# Shaping a Minibinder to a DUF1799 Protein

The target is a DUF1799 domain-containing protein from Oceanospirillum sediminis, possibly a single domain of it.

Target sequence: MDVLPENWLALQIFLQCQTQWRVIAGMGGAFYQGLDYPSVDVVIRLQAPKKKRRKTFQAVQLIEQGALSRINEKN

The starting minibinder, 84 residues long: QNSLSLKELITLAAVRIIALINFGPGDEDEAKAAAHKFAQVLKKEGGYDAEEVEKKLEEFVEKVFKKKDKNVDTDKKIFNEVFQ

Here is the predicted structure of the unmutated complex.
């Protein structure tokens, strides 16, 4: 994991993307599949320095992975 | 990535805990459980004061739950206060 200095920026981007989850909804609740990465890319291009975009995206994915397992576990 | 500094690992754990708080049915107990799991990983890796890190992450979680503003800058300030 090489996505270290950008963790707080990645968190901010992750939180800005919370309307962009791919979701399968049913009567038993929602199942979250993951963030829409073209949408995440748009936010990264607006918020992250050009040289840090790959590392920022990788950090967003690590944050997503942790959130996704917990979100689906409770639903 | 083969290794991260301890501070970088703790920062990643903290931001993942904040993400859980904001998007899951994550309550304070769930956030502290995540801190505990992270500390257990540190203990297995060796060379870290896992118990001190867990206590500081729990203090971080408690302060984040007491804040009124849901703002990343506030979370970062709390983290820096707890971890110096």
């Amino acid at each position: 994991m090489d996505v270290l200095p950008e963790n707080w920026l990645a968190l901010q981007i992750f939180l800005q993307c919370q309307t962009q989850w791919r979701v399968i909804a049913g009567m038993g609740g929602a199942f979250y599949q993951g963030l829409d990465y073209p949408s995440v890319d748009v936010v990264i291009r607006l918020q992250a320095p050009k040289k840090k975009r790959r590392k920022t995206f990788q950090a967003v994915q690590l944050i997503e992975q942790g959130a996704l397992s917990r979100i689906n576990e409770k639903n | 990535q083969n290794s991260l500094s301890l501070k970088e690992l703790i920062t990643l754990a903290a931001v993942r805990i904040i993400a859980l708080i904001n998007f899951g049915p994550g309550d304070e107990d769930e956030a502290k459980a995540a801190a505990h799991k992270f500390a257990q990983v540190l203990k297995k890796e060796g060379g870290y004061d896992a118990e001190e890190v867990e206590k500081k992450l729990e203090e971080f979680v408690e302060k984040v739950f007491k804040k009124k503003d849901k703002n990343v800058d506030t979370d970062k300030k709390i983290f820096n206060e707890v971890f110096q």

The site comprises the target's N-terminal loop, a helical stretch bearing W8, L11 and F14, and another running from A59 to K74. Much of it is hydrophobic, with charged residues such as D2 and R70 alongside. The binder meets it mainly with helices 1 and 4. All structures and outcomes here are computed, not measured.

## Trial 1

The swap is F to K at position 23, in helix 1, where the ring rests on target F14, Q18 and I71. Think of it as a predicted downgrade to binding, and it is dropped. No reliable pose emerges, but a charged amine is probably costly to bury among these largely nonpolar neighbours.

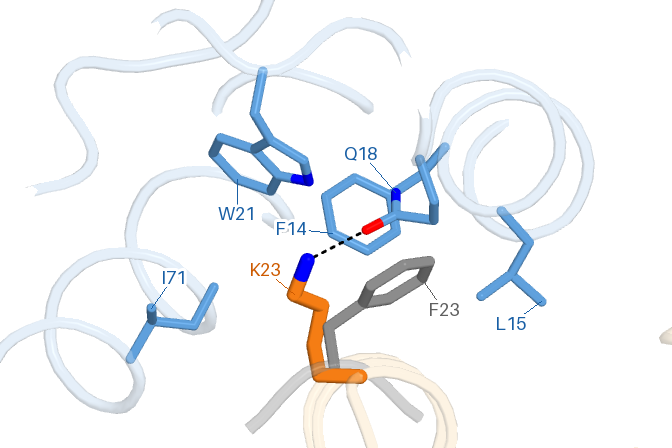
F to K at position 23 near target F14, Q18 and I71, with the old side chain gray, the new one orange and target residues blue. Dashes in these pictures mark polar contacts in a single prediction; some don't hold up in repeat predictions, and the text doesn't count them.

## Trial 2

This trial pairs F to I at position 23 with F to V at position 79, in helix 4. The first ring touches target F14, Q18 and I71, the second target W8. In this model, the pair appears to leave the binder worse at binding, so both rings stay. The bound arrangement is uncertain, and lost packing at either position could be responsible.

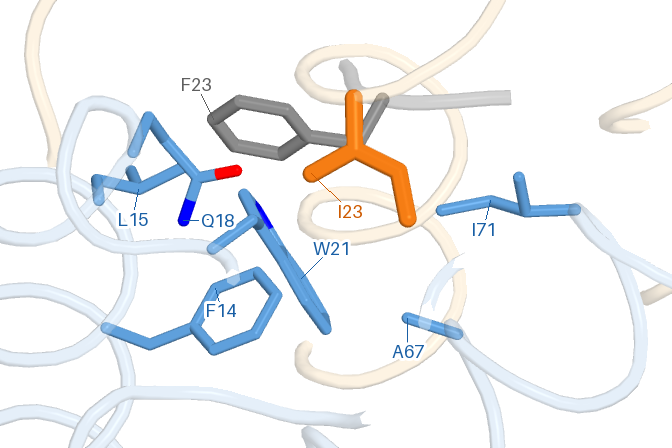
F to I at position 23, near target F14, Q18 and I71.

## Trial 3

The swaps are L to M at position 4, which grazes the target's own L4, and V to L at position 72, which meets target W8, L11 and Q12 from helix 4. The variant is predicted to bind about as well as the starting design and is not kept. Binder M4 finds no lasting partner, while L72 trades target W8 for L15, suggesting an even exchange of hydrophobic contacts.

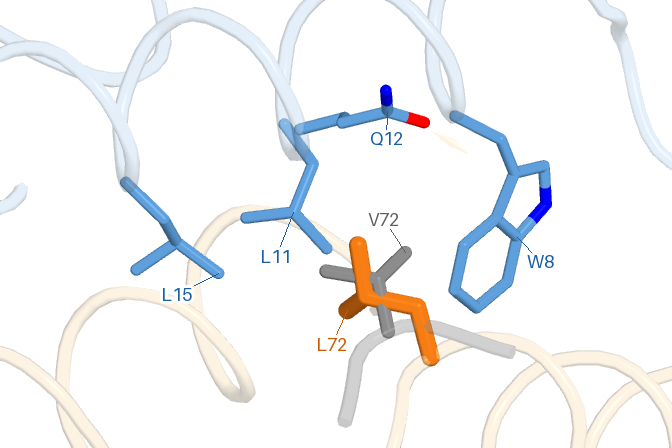
V to L at position 72, near target W8, L11, Q12 and L15.

## Trial 4

The swap is L to E at position 9, a helix 1 residue without consistent target contact. Think of it as a predicted upgrade to binding, and the variant becomes the best design so far. The glutamate also stays clear of the target, and binder I18 loses target W8, so contacts do not explain the gain.

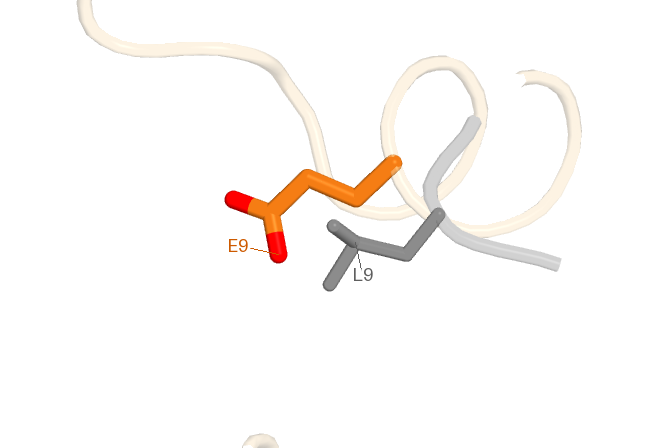
L to E at position 9, with no target residue near enough to draw.

## Trial 5

Here I to V at position 18, against target L11, accompanies K to E at position 76, against target W8. In this model, binding appears no better or worse, and neither swap is kept. Both contacts persist, although binder R16 leaves target I63. Position 76 may meet the tryptophan through its methylene groups, which either charged residue can supply.

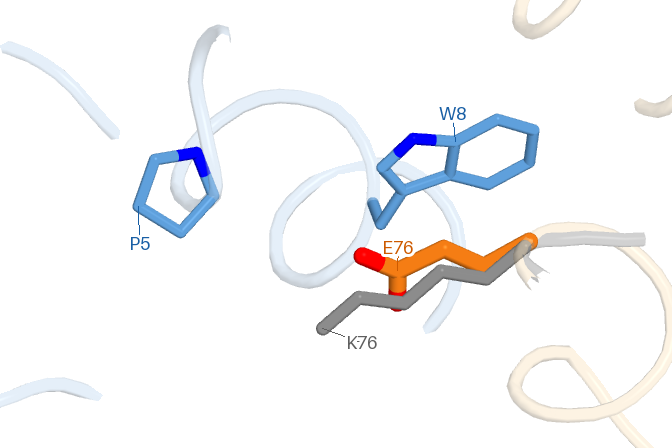
K to E at position 76, near target P5 and W8.

## Trial 6

The swaps are K to L at position 76 and F to L at position 79, where helix 4 leans on target W8. The variant is predicted to bind far less avidly than the best design so far and is discarded. It cannot be placed reliably. Leucine is hydrophobic, so this patch may also depend on shape or polar groups.

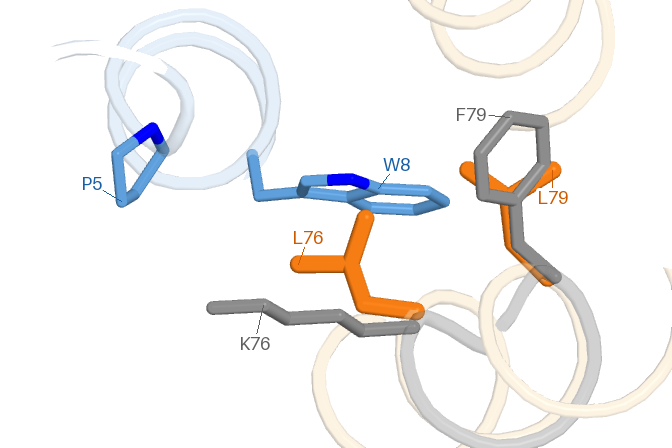
K to L at position 76 and F to L at position 79, overlaid on the earlier design's pose near target P5 and W8.

## Trial 7

The swap is E to S at position 8, where helix 1 lies against target L4. Think of it as a predicted downgrade to binding, so the glutamate stays. There is no dependable pose to inspect, but in this version of the binder the longer side chain may help hold the target's N-terminal loop.

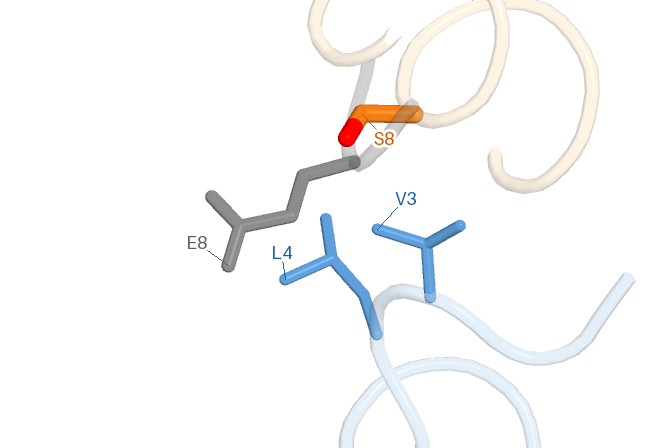
E to S at position 8, near target V3 and L4.

## Trial 8

The swap is A to G at position 19, whose methyl group touches target F14. In this model, it appears to weaken binding and is dropped. The pose is unresolved. Glycine removes the methyl and tends to loosen helices, and either effect could matter.

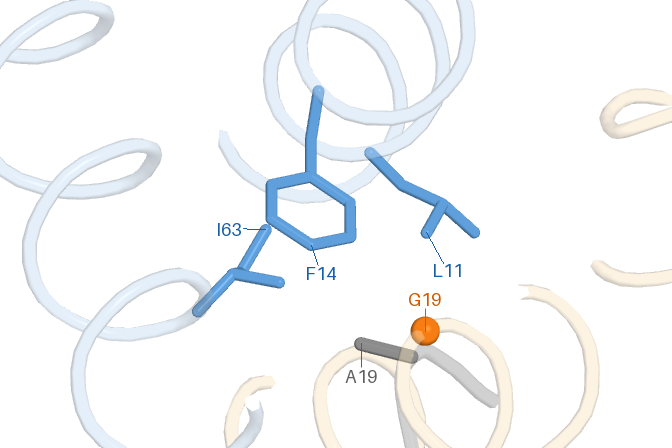
A to G at position 19, near target L11, F14 and I63.

## Trial 9

This trial combines L to Y at position 12, against target L62, with P to G at position 25, a loop residue against target K74. The variant is expected to bind less avidly than the best design so far and is set aside. The tyrosine retains target L62 and hydrogen-bonds to its backbone, but the glycine has no stable partner and binder R16 loses target I63. These losses, or a floppier loop, may outweigh the new bond.

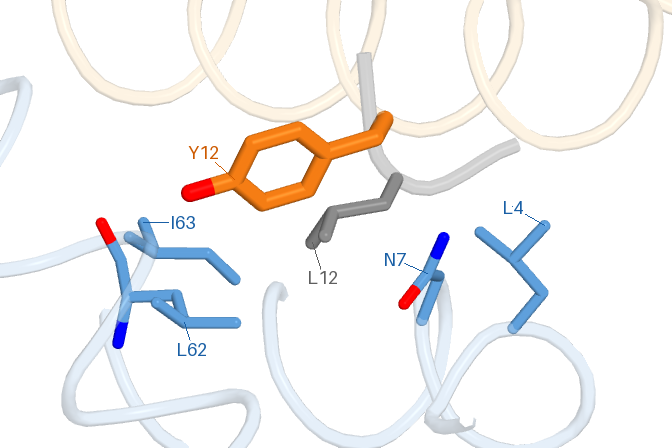
L to Y at position 12, near target N7, L62 and I63.

## Trial 10

The swaps are T to S at position 11, which touches target N7 and W8, and K to R at position 76, also on target W8. Think of the pair as a predicted upgrade to binding, and both are carried forward.

Binder S11 sits against target L4 and hydrogen-bonds to its backbone and to target N7. Binder R76 keeps target W8 and adds a salt bridge to target D2. Binder K7, I10 and F79 now reach target M1, while V72 and F79 give up some helical contacts. A closer hold on the target's N-terminal loop probably explains the gain, though neither swap can be credited alone.

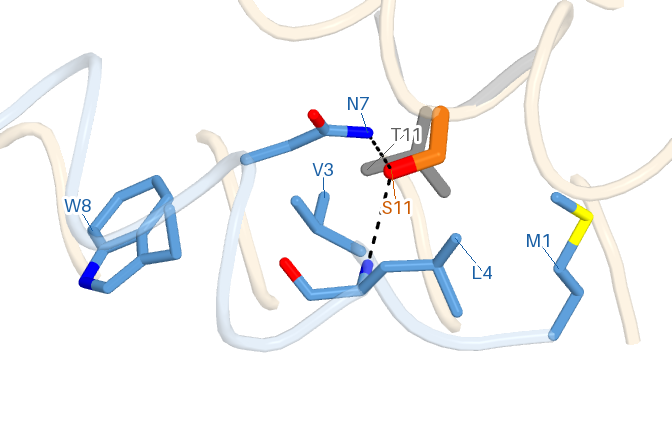
T to S at position 11, near target L4, N7 and W8.

## Trial 11

Here S to N at position 11, hydrogen-bonded to target L4 and N7, joins L to F at position 12, against target L62. In this model, the pair appears to leave the binder far worse at binding and is rejected. The asparagine keeps target N7 but loses L4, while the phenylalanine still meets target L62. The missing backbone bond may matter, as may the added bulk at either position.

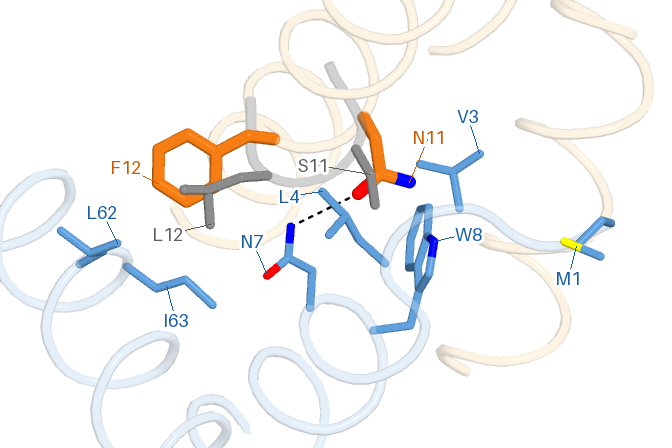
S to N at position 11 and L to F at position 12, near target L4, N7 and L62.

## Trial 12

The swaps are E to S at position 8, against target L4, and Y to F at position 48, a loop residue with no regular target partner. The variant is predicted to bind about as well as the best design so far and is not kept. Binder S8 only brushes target L4 and N7, and F48 remains unengaged. The contrast with trial 7 suggests that binder S11 and R76 now secure the target's loop, making the glutamate dispensable.

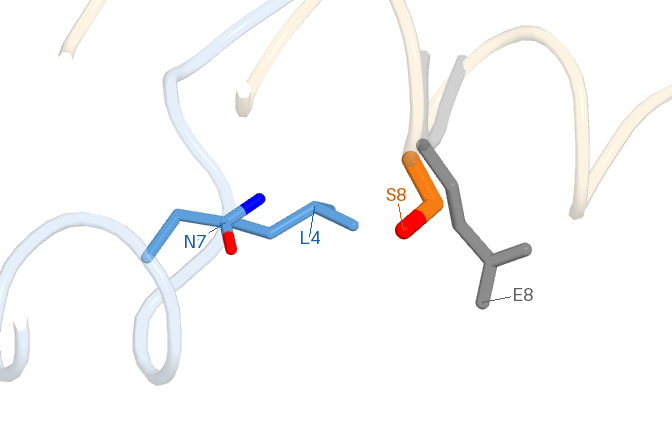
E to S at position 8, near target L4 and N7.

## Trial 13

This trial pairs A to Y at position 14, which grazes target V3, with D to V at position 73, which grazes target W8. Think of the pair as a large predicted downgrade to binding, and both are dropped. No trustworthy pose results. The tyrosine may crowd the interface, or the valine may unsettle helix 4.

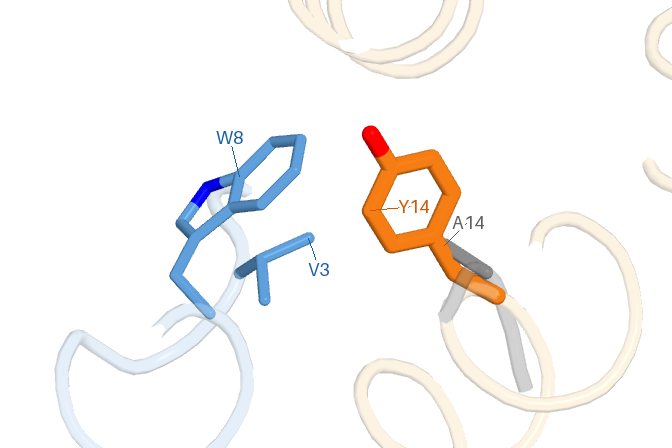
A to Y at position 14, near target V3 and W8.

## Trial 14

The swaps are E to S at position 8, against target L4, and F to V at position 23, now against target F14, Q18, W21, A67 and I71. In this model, the pair appears to leave the binder better at binding, and both are adopted.

The serine again makes only glancing contact, while the valine settles against target F14, A67, R70 and I71. Trial 12 hints that the valine drives the gain, without isolating it. A compact nonpolar group may fit better between the target's helices. Its relative isoleucine, in trial 2, is no clean comparison because position 79 changes there too.

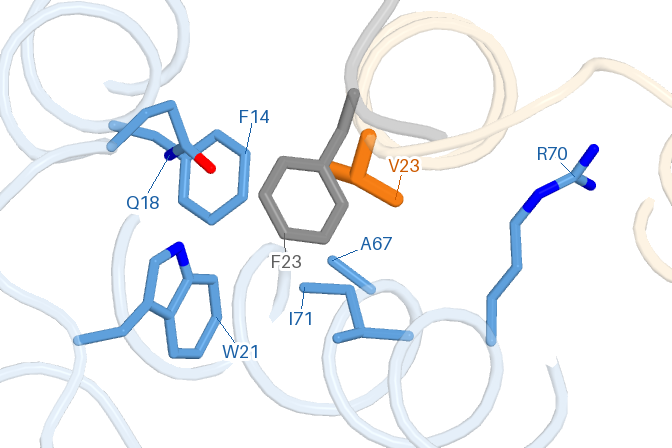
F to V at position 23, near target F14, A67, R70 and I71.

## Trial 15

Here G to Y at position 26, a loop residue skimming target R70, accompanies F to A at position 79, which covers target M1, D2 and V3. The variant is predicted to bind far less avidly than the best design so far and is discarded. The tyrosine reaches target R70 and K74 and hydrogen-bonds to the I71 backbone, but the alanine touches only target L4, and binder E30 loses its salt bridge to target R70. Losing the ring and the ion pair probably costs more than the new contacts return.

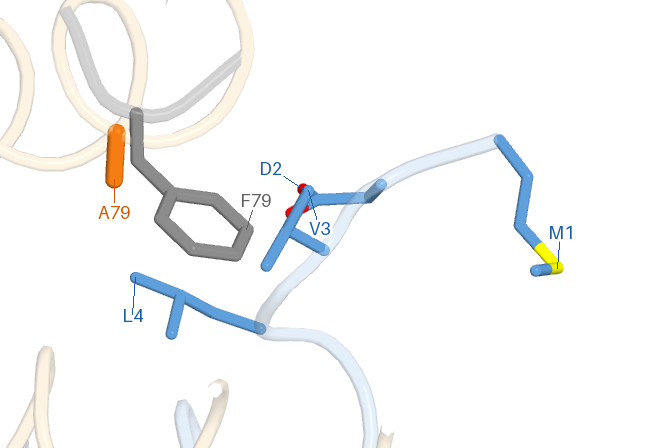
F to A at position 79, near target M1, D2, V3 and L4.

## Trial 16

The swaps are E to R at position 30, in helix 2, and Q to A at position 84, which brushes target M1. The glutamate forms salt bridges with target R70 and K74 but lies near target E73. Think of the pair as predicted to be neutral for binding, and neither is kept. The arginine pairs with target E73 but sits close to R70, the alanine disengages, and the pose shifts. Mixed charges on the target may offer either sign both attraction and repulsion.

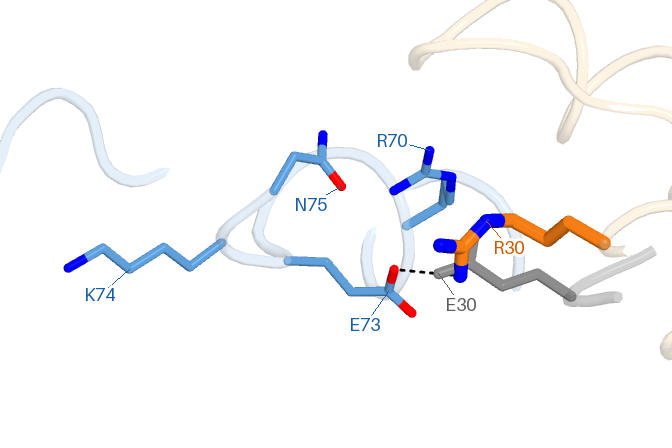
E to R at position 30, near target R70, E73 and K74.

## Trial 17

The swap is G to P at position 26, in light contact with target R70. In this model, it appears to leave the binder better at binding, and it is retained. The proline touches that arginine just as lightly, so contacts offer no explanation. Its ring may stiffen the loop in a useful shape.

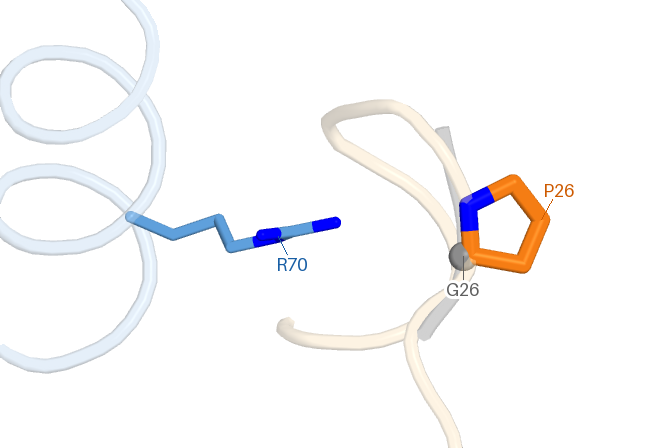
G to P at position 26, near target R70.

## Trial 18

The swap is L to G at position 12, which now rests on target N7. The variant is expected to bind about as well as the best design so far, and the leucine stays. The glycine scarcely reaches target N7, and binder R16 loses its hydrogen bond to the target's L62 backbone. The leucine side chain seems to contribute little at this stage.

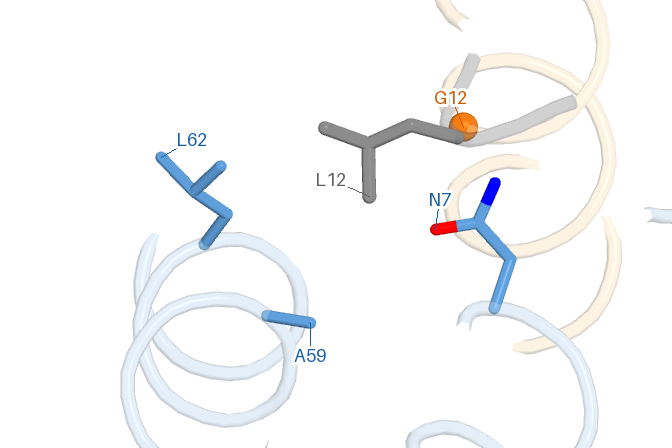
L to G at position 12, near target N7, A59 and L62.

## Trial 19

The swap is D to E at position 73, at the fringe of target W8. Think of it as neutral for predicted binding, and it is not adopted. The contact remains marginal, and binder R76 loses a hydrogen bond to the target's V3 backbone. Either acid probably suits this peripheral position.

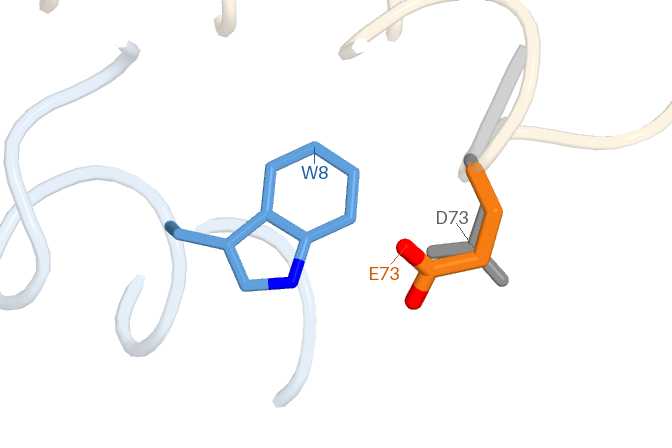
D to E at position 73, near target W8.

## What this target wants from a binder

The best design overall comes from trial 17 and is predicted to bind far better than the start, with a confidently modelled interface. It carries E to S at position 8, L to E at 9, T to S at 11, F to V at 23, G to P at 26 and K to R at 76.

Final sequence: QNSLSLKSEISLAAVRIIALINVGPPDEDEAKAAAHKFAQVLKKEGGYDAEEVEKKLEEFVEKVFKKKDKNVDTDRKIFNEVFQ

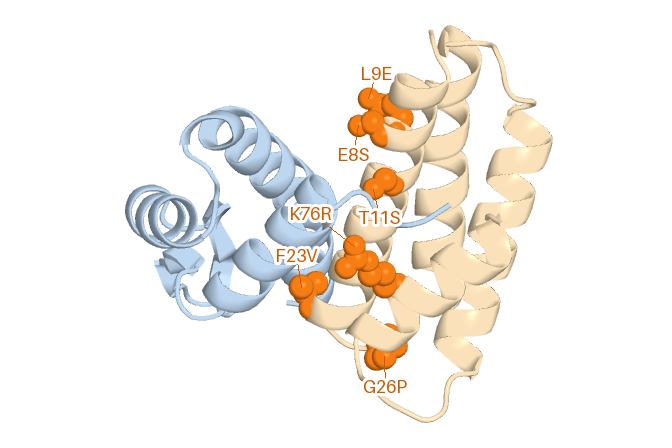
The final complex, with the target pale blue, the binder pale orange and side chains that differ from the start as orange spheres.

The predictions favor a nonpolar face on helix 1, with binder V15, I18, A19 and V23 covering target L11, F14, I63, A67 and I71. Beside it, binder R16 hydrogen-bonds to the target's L62 backbone, and binder V72 rests on target W8 and L15.

They also favor a hold on the target's N-terminal loop: a small hydrogen-bonding serine at binder position 11, an arginine at 76 spanning target D2 and W8, and an aromatic ring at 79. At the margins, they prefer glutamate at binder position 9 and proline at 26, while position 30 appears to accept either charge.

They discourage lysine at binder position 23 and glycine at 19. Every variant that shrinks binder F79, or puts an aromatic ring at position 12 or 14, is also predicted to bind worse, although each carries a second swap. Tolerance can depend on context: serine at position 8 appears acceptable only once other binder residues hold the target's loop.